User: How does this starting nanobody sit on its target, dephospho-CoA kinase from Thiotrichales?

Target: MLIVGLTGGIGSGKSTAVDAFRVLGIPIIDADKIAKDMVEIGSKALDELAEHFGDDVLTQHGALDRQQLKSLIFKDESALQKVEDILHPRIKKEIEDQIAEATDTSDADYLIVDIPLLVEKNYQEMFDKIIVVDILPEQQIERVKQRDNLSTAQIENILKAQASREERIEHATHILDNSESPDFLQEQIISLHKNFLGLSRPQL

Starting design: DVQLVESGGGLVQPGGSLRLSCAASESNFSDNNMAWYRQGPGEQRELVAVIFSNGIIYYADSVKGRFTISRDNAKNMVYLLMSNLRPEDTAVYYCNRGRDGPWGQGTQVTVSS

Predicted structure:
């Protein structure tokens, strides 16, 4: 089974690509859902966060207070590093465990890990192939403006916090160009799907 | 939540035809990609055909040229016209938007001489 990472910057249309692979019957591992589940009530990761940062990191119901955590790590690199030391190994392990389970239980020729921070968190070595959903920078800004009602300056600040377009492309084994029509994106996805089916089916 | 009801299956001889129907209960049906899947005896569920929300169609190689997928967004319906049926097409057929469910009961297609 090929292990395929899928990523893209804000406004790239990555979710449209994920939906297309899903309907083609491909197993999808959602790294954002794993990260959210990792800090649910009763998790060891949440307990460690509360032990380190105190009960201020929790809501009155015992869940992670994400805004309070964001405030605690703001401009505090030591606090940010501690949060990452608690979370990153657990999230990575769970992604690896779900890949292993899908490999053991599925006849699929490949699977996709939907992982927005693939480049930023250096996950590249987990994957046989890396798909980047890409758009032209002008279109990216315009799509986010219309969707989120943000100024160009606000969008540029968000982009500075992500890996650059060039960094994502540098790590890509395959690019899905979403700068054209929606039909062109779907046609590229179908072509890539057929390619991966051929790669996954070695000689008999 | 979405309910999917498959129908139109039956017993048919090799070379025969059947038309499957899928009724979806969701209000945003026209925005969704839809597909037919099938599961033969002792097999995992496999993709048969996809119709994307923009009308682009994909067929698995095993059915290309023999099966036709279509949709009617006004009626929240997906169809699969199966022609030149073979014994290996024997399966329970399901419609869905992806691999992970929820699944309907499916409709049995049996191709037997």

Reply: All structures and effects on binding here are computational predictions, not measurements. Numbering runs sequentially along each chain, without an antibody scheme.

The nanobody covers a hydrophobic patch on the target's helices, around Val23, Leu24 and Ile190. Its CDR2 supplies Val50, Phe52 and Tyr58, while Asn54 hydrogen-bonds to target Asp183. From the framework, Leu47 meets target Leu24 and Tyr37 hydrogen-bonds to the backbone of target Val23. CDR3's Arg99 reaches the neighboring target loops.

User: What does Asn32 to Leu in CDR1 do?

Reply: It is a predicted gain, and this mutant becomes the working design. Neither side chain keeps a steady hold on the target, so the contacts don't explain it.

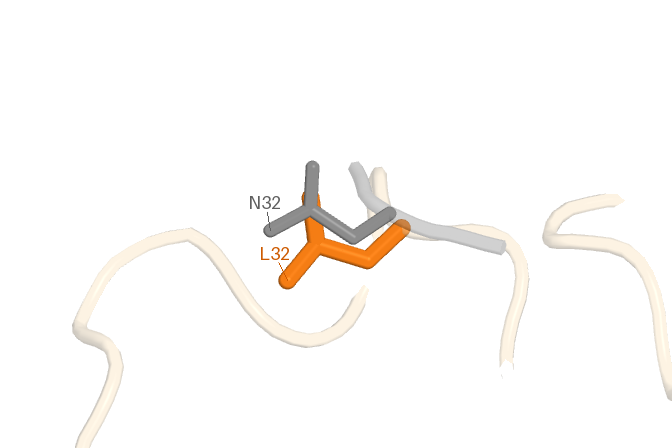
Asn32 to Leu, with the old side chain gray and the new one orange; target residues, otherwise blue, are too distant to draw. Each close-up shows one of several predicted models, with close polar atoms joined by dashes; the text follows the consensus of the predictions, so the two can differ.

User: What about Tyr58 to Leu with Arg97 to Tyr?

Reply: The pair scores far below the working design. Tyr58 lies against target Leu24, Ile190, His193 and Lys194 and hydrogen-bonds to His193, while Arg97 in CDR3 only grazes target Arg22 and Val23. The mutant cannot be placed reliably, and it doesn't separate the two effects.

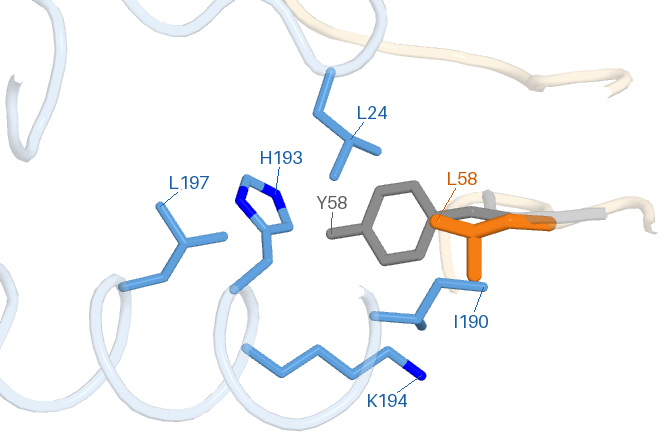
Tyr58 to Leu beside target Leu24, Ile190, His193 and Lys194.

User: And Arg99 to Pro?

Reply: This is predicted to boost binding and is kept. Arginine contacts target Gly25 and Pro27, with a hydrogen bond to the Gly25 backbone. Proline gives up that bond and rests against target Arg22 and Gly25. It may stiffen CDR3, and removing a positive charge near Arg22 may also help.

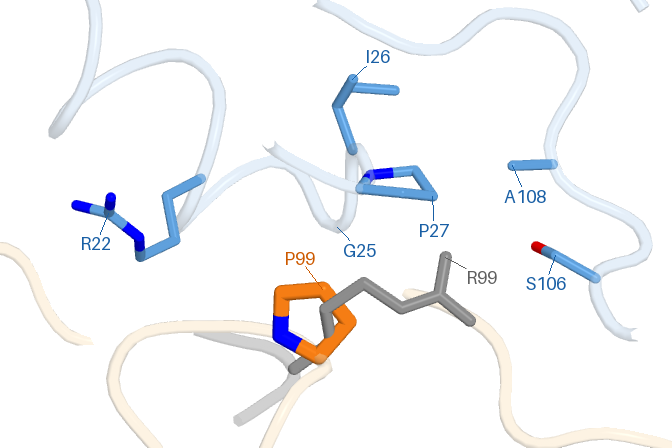
Arg99 to Pro near target Arg22, Gly25 and Pro27.

User: How does Tyr58 to Arg fare?

Reply: It is a large predicted loss. The ring's contacts with target Leu24, Ile190, His193 and Lys194 give way to an uncertain placement. A flexible, positive side chain probably suits this largely hydrophobic surface poorly, especially beside a lysine.

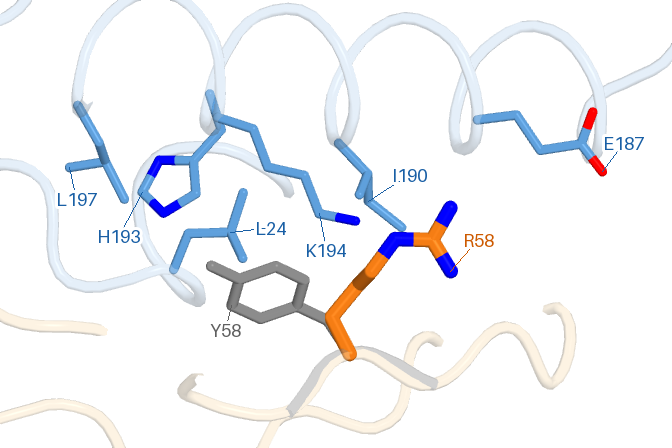
Tyr58 to Arg, laid onto the earlier pose, near target Leu24, Ile190, His193 and Lys194.

User: And Tyr58 to Leu alone?

Reply: That is expected to hurt badly. No dependable pose emerges even with the binder's Arg97 intact. Leucine is hydrophobic, but likely lacks the reach and flat face to span target Leu24, Ile190, His193 and Lys194.

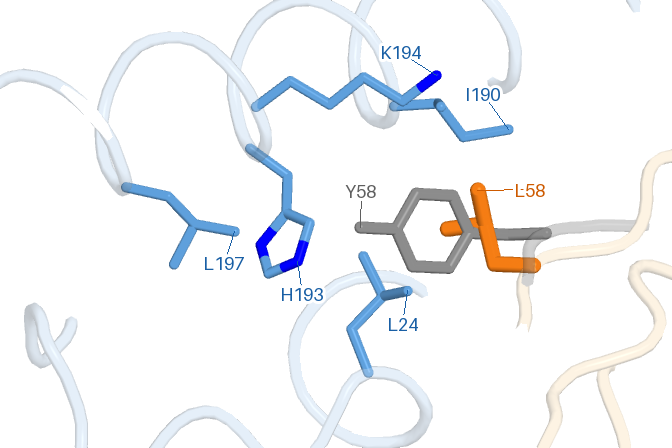
Tyr58 to Leu among target Leu24, Ile190, His193 and Lys194.

User: What happens with Arg97 to Gly?

Reply: The mutant scores far below the working design, with no clear placement. Arginine's faint contact with target Arg22 and Val23 doesn't account for so much. Its side chain may instead support the shape of CDR3, which glycine would loosen.

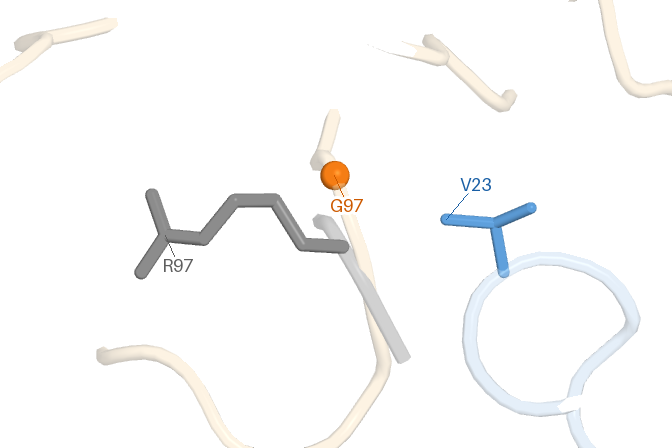
Arg97 to Gly beside target Val23.

User: What about Phe52 to Leu with Pro99 to Thr?

Reply: Together they are predicted to diminish binding sharply. Phe52 bridges target Ala20, Val23, Leu24, Gln186 and Ile190, and Pro99 meets target Arg22 and Gly25. The mutant's position is unresolved. Less hydrophobic coverage, a looser loop or both could be responsible.

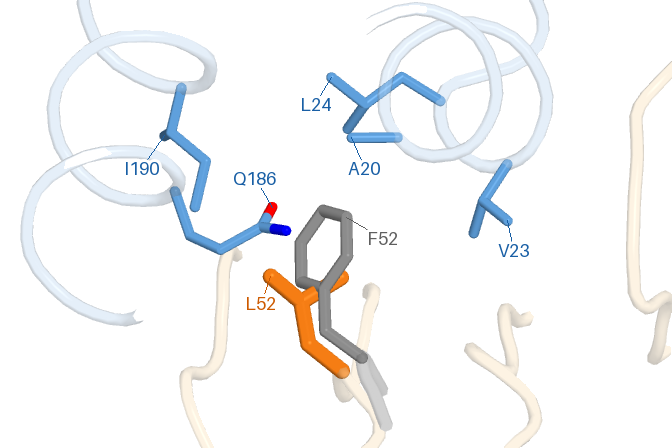
Phe52 to Leu among target Ala20, Val23, Leu24, Gln186 and Ile190.

User: And Met34 to Phe with Gly98 to Phe?

Reply: This pair is predicted to be very harmful. Met34 in CDR1 brushes target Val23, and Gly98 in CDR3 brushes target Arg22 and Val23. No convincing complex forms with the two rings. Either might crowd the interface or disturb the nanobody's own packing.

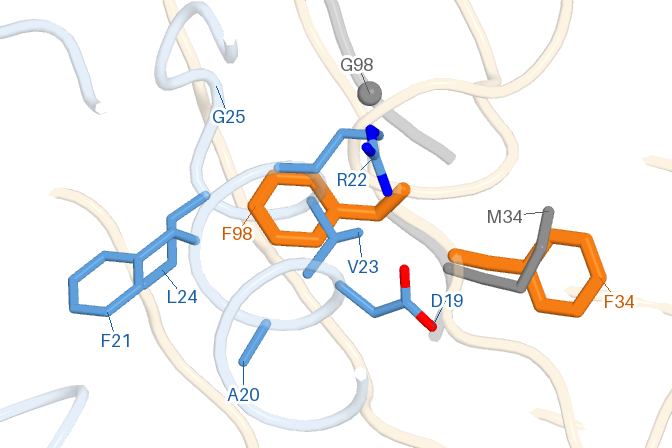
Gly98 to Phe and Met34 to Phe, laid onto the earlier pose, near target Arg22 and Val23.

User: What does Tyr58 to Phe do?

Reply: It scores below the working design. The ring still meets target Leu24, Ile190, His193 and Lys194, suggesting that its shape holds the pose. The hydroxyl seems to add something, but the earlier hydrogen bond to His193 isn't seen in the working design, so the contacts leave the reason open.

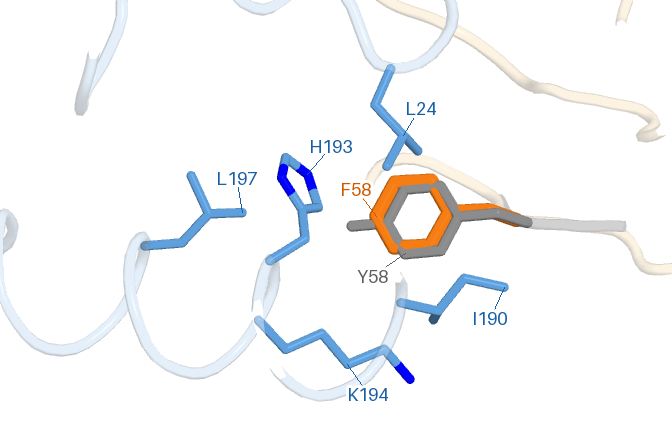
Tyr58 to Phe against target Leu24, Ile190, His193 and Lys194.

User: How about Asn33 to Thr with Pro99 to Leu?

Reply: A large predicted loss follows. Asn33 in CDR1 rests on target Val23, and Pro99 on target Arg22 and Gly25, but the mutant has no trustworthy pose. Threonine's branching or the loss of proline's rigidity could matter; neither is isolated.

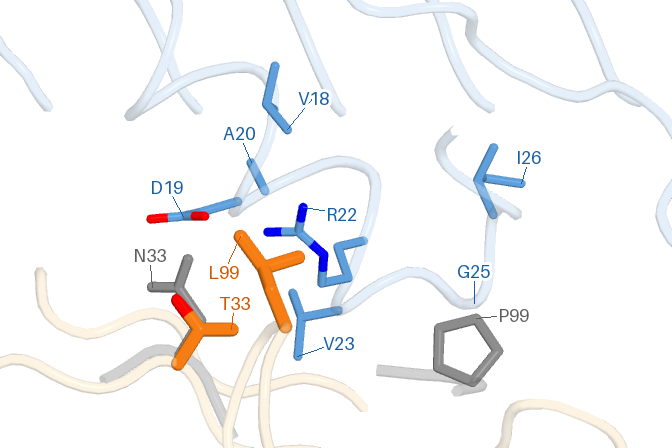
Pro99 to Leu and Asn33 to Thr, laid onto the earlier pose, near target Arg22, Val23 and Gly25.

User: And Phe52 to Leu with Tyr58 to Trp?

Reply: These are expected to hurt greatly. Both rings covering target Leu24 and Ile190 are replaced, one by something smaller and one by something larger, and the placement becomes uncertain. Either could spoil the fit.

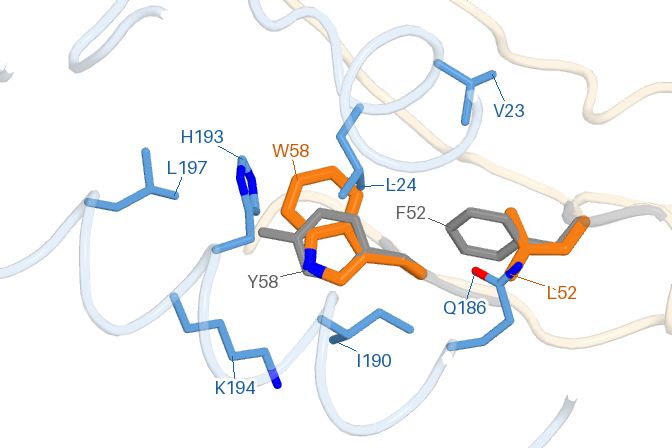
Tyr58 to Trp and Phe52 to Leu, laid onto the earlier pose, near target Leu24, Ile190 and His193.

User: What about Ala35 to His in CDR1?

Reply: It is predicted to diminish binding. Alanine just reaches target Val23, whereas histidine contacts target Glu170 in a different pose. The original arrangement may have no room for a ring here.

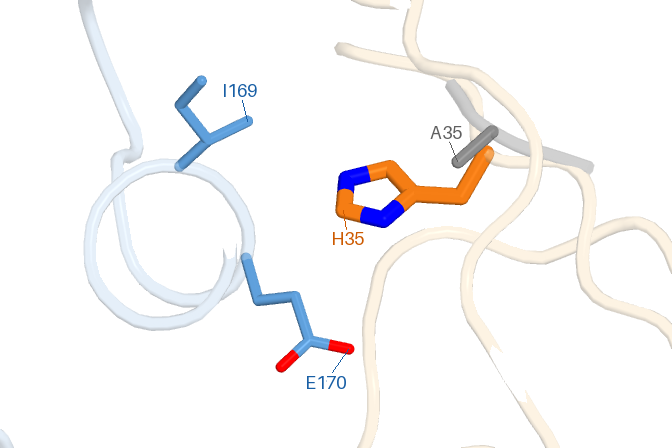
Ala35 to His, with the old binder laid onto the new pose, near target Ile169 and Glu170.

User: How does Phe52 to Asn fare?

Reply: It scores far below the working design and cannot be positioned with confidence. A small polar amide is probably a poor substitute for a ring that buries target Val23, Leu24 and Ile190.

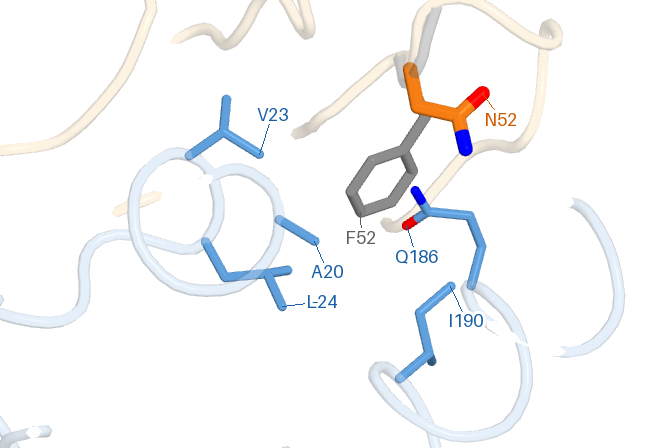
Phe52 to Asn, laid onto the earlier pose, near target Val23, Leu24 and Ile190.

User: And Asn33 to Phe?

Reply: That is predicted to be very harmful. Asparagine fits against target Val23, while the mutant finds no reliable placement. Although valine is a hydrophobic partner, the space beside it may be too tight for phenylalanine.

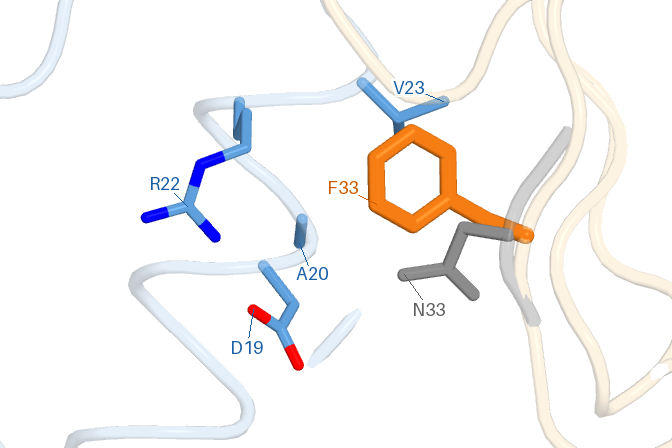
Asn33 to Phe, laid onto the earlier pose, near target Asp19, Ala20, Arg22 and Val23.

User: What does Gly98 to Leu do?

Reply: It scores about level with the working design and is not adopted. The pose changes, however: glycine skims target Arg22 and Val23, while leucine skims target Ile169 and Glu170. The tie therefore doesn't show that leucine fits the original site.

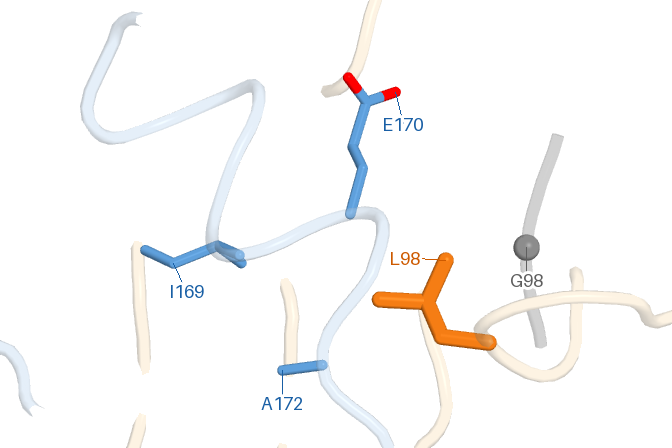
Gly98 to Leu, with the old binder laid onto the new pose, near target Ile169, Glu170 and Ala172.

User: What about Ile57 to Thr with Gly101 to Tyr?

Reply: The pair is expected to help, and both join the working design. Neither old residue has a steady target contact. Now Thr57 in CDR2 lightly touches target Ile190, and Tyr101 in CDR3 lies against target Arg22. The binder's unchanged Asp100 also gains contact and a salt bridge with Arg22. An aromatic face and a negative charge both suit arginine, which may explain the gain, though neither change can be credited alone.

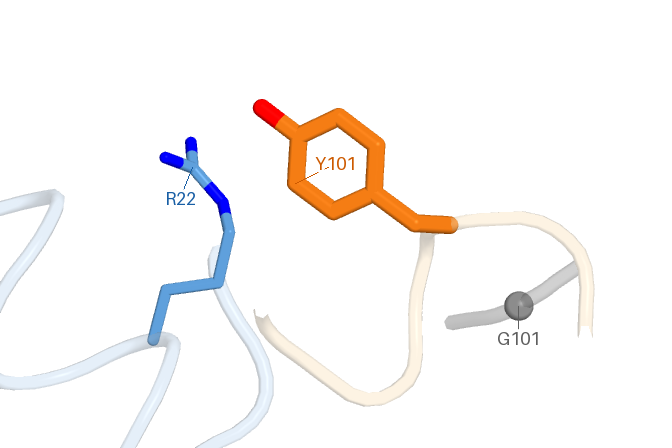
Gly101 to Tyr beside target Arg22.

User: And Asn33 to Arg?

Reply: It is a predicted loss. In place of asparagine's contact with target Val23, arginine touches target Thr173 and hydrogen-bonds to the backbone of target Ile169, Glu170 and Ala172 in a different pose. Like phenylalanine, it may be too large for the original site.

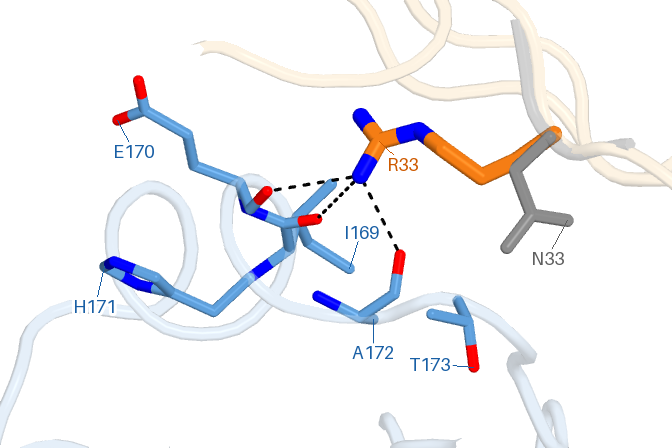
Asn33 to Arg, with the old binder laid onto the new pose, near target Ile169, Glu170, Ala172 and Thr173.

User: Which design comes out best overall?

Reply: The one carrying Asn32 to Leu, Ile57 to Thr, Arg99 to Pro and Gly101 to Tyr. It scores far above the start, with a confidently predicted interface.

Final design: DVQLVESGGGLVQPGGSLRLSCAASESNFSDLNMAWYRQGPGEQRELVAVIFSNGITYYADSVKGRFTISRDNAKNMVYLLMSNLRPEDTAVYYCNRGPDYPWGQGTQVTVSS

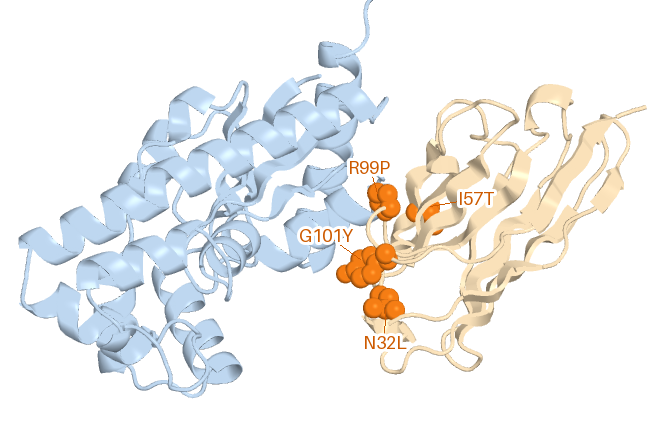
The final complex, with the target pale blue, the binder pale orange and the side chains that differ from the start as orange spheres.

User: What does this target want from a binder?

Reply: The predictions favor aromatic rings over the target's Val23, Leu24 and Ile190 patch: phenylalanine at binder position 52 and tyrosine at 58, where phenylalanine keeps the pose at a cost. The binder's Leu47 and Val50 add hydrophobic contact, and Tyr37 and Asn54 add hydrogen bonds, though none of these is varied. Around target Arg22, the favored CDR3 offers rigid Pro99, acidic Asp100 and aromatic Tyr101. Binder Leu32 is favored too, and Thr57 comes with Tyr101, both without a clear interface role.

The predictions argue against non-aromatic side chains at binder positions 52 and 58, and against glycine in place of Arg97. They also favor keeping binder positions 33, 35 and 98 small, since mutants with bulky residues there lose the modelled pose or shift to another part of the target.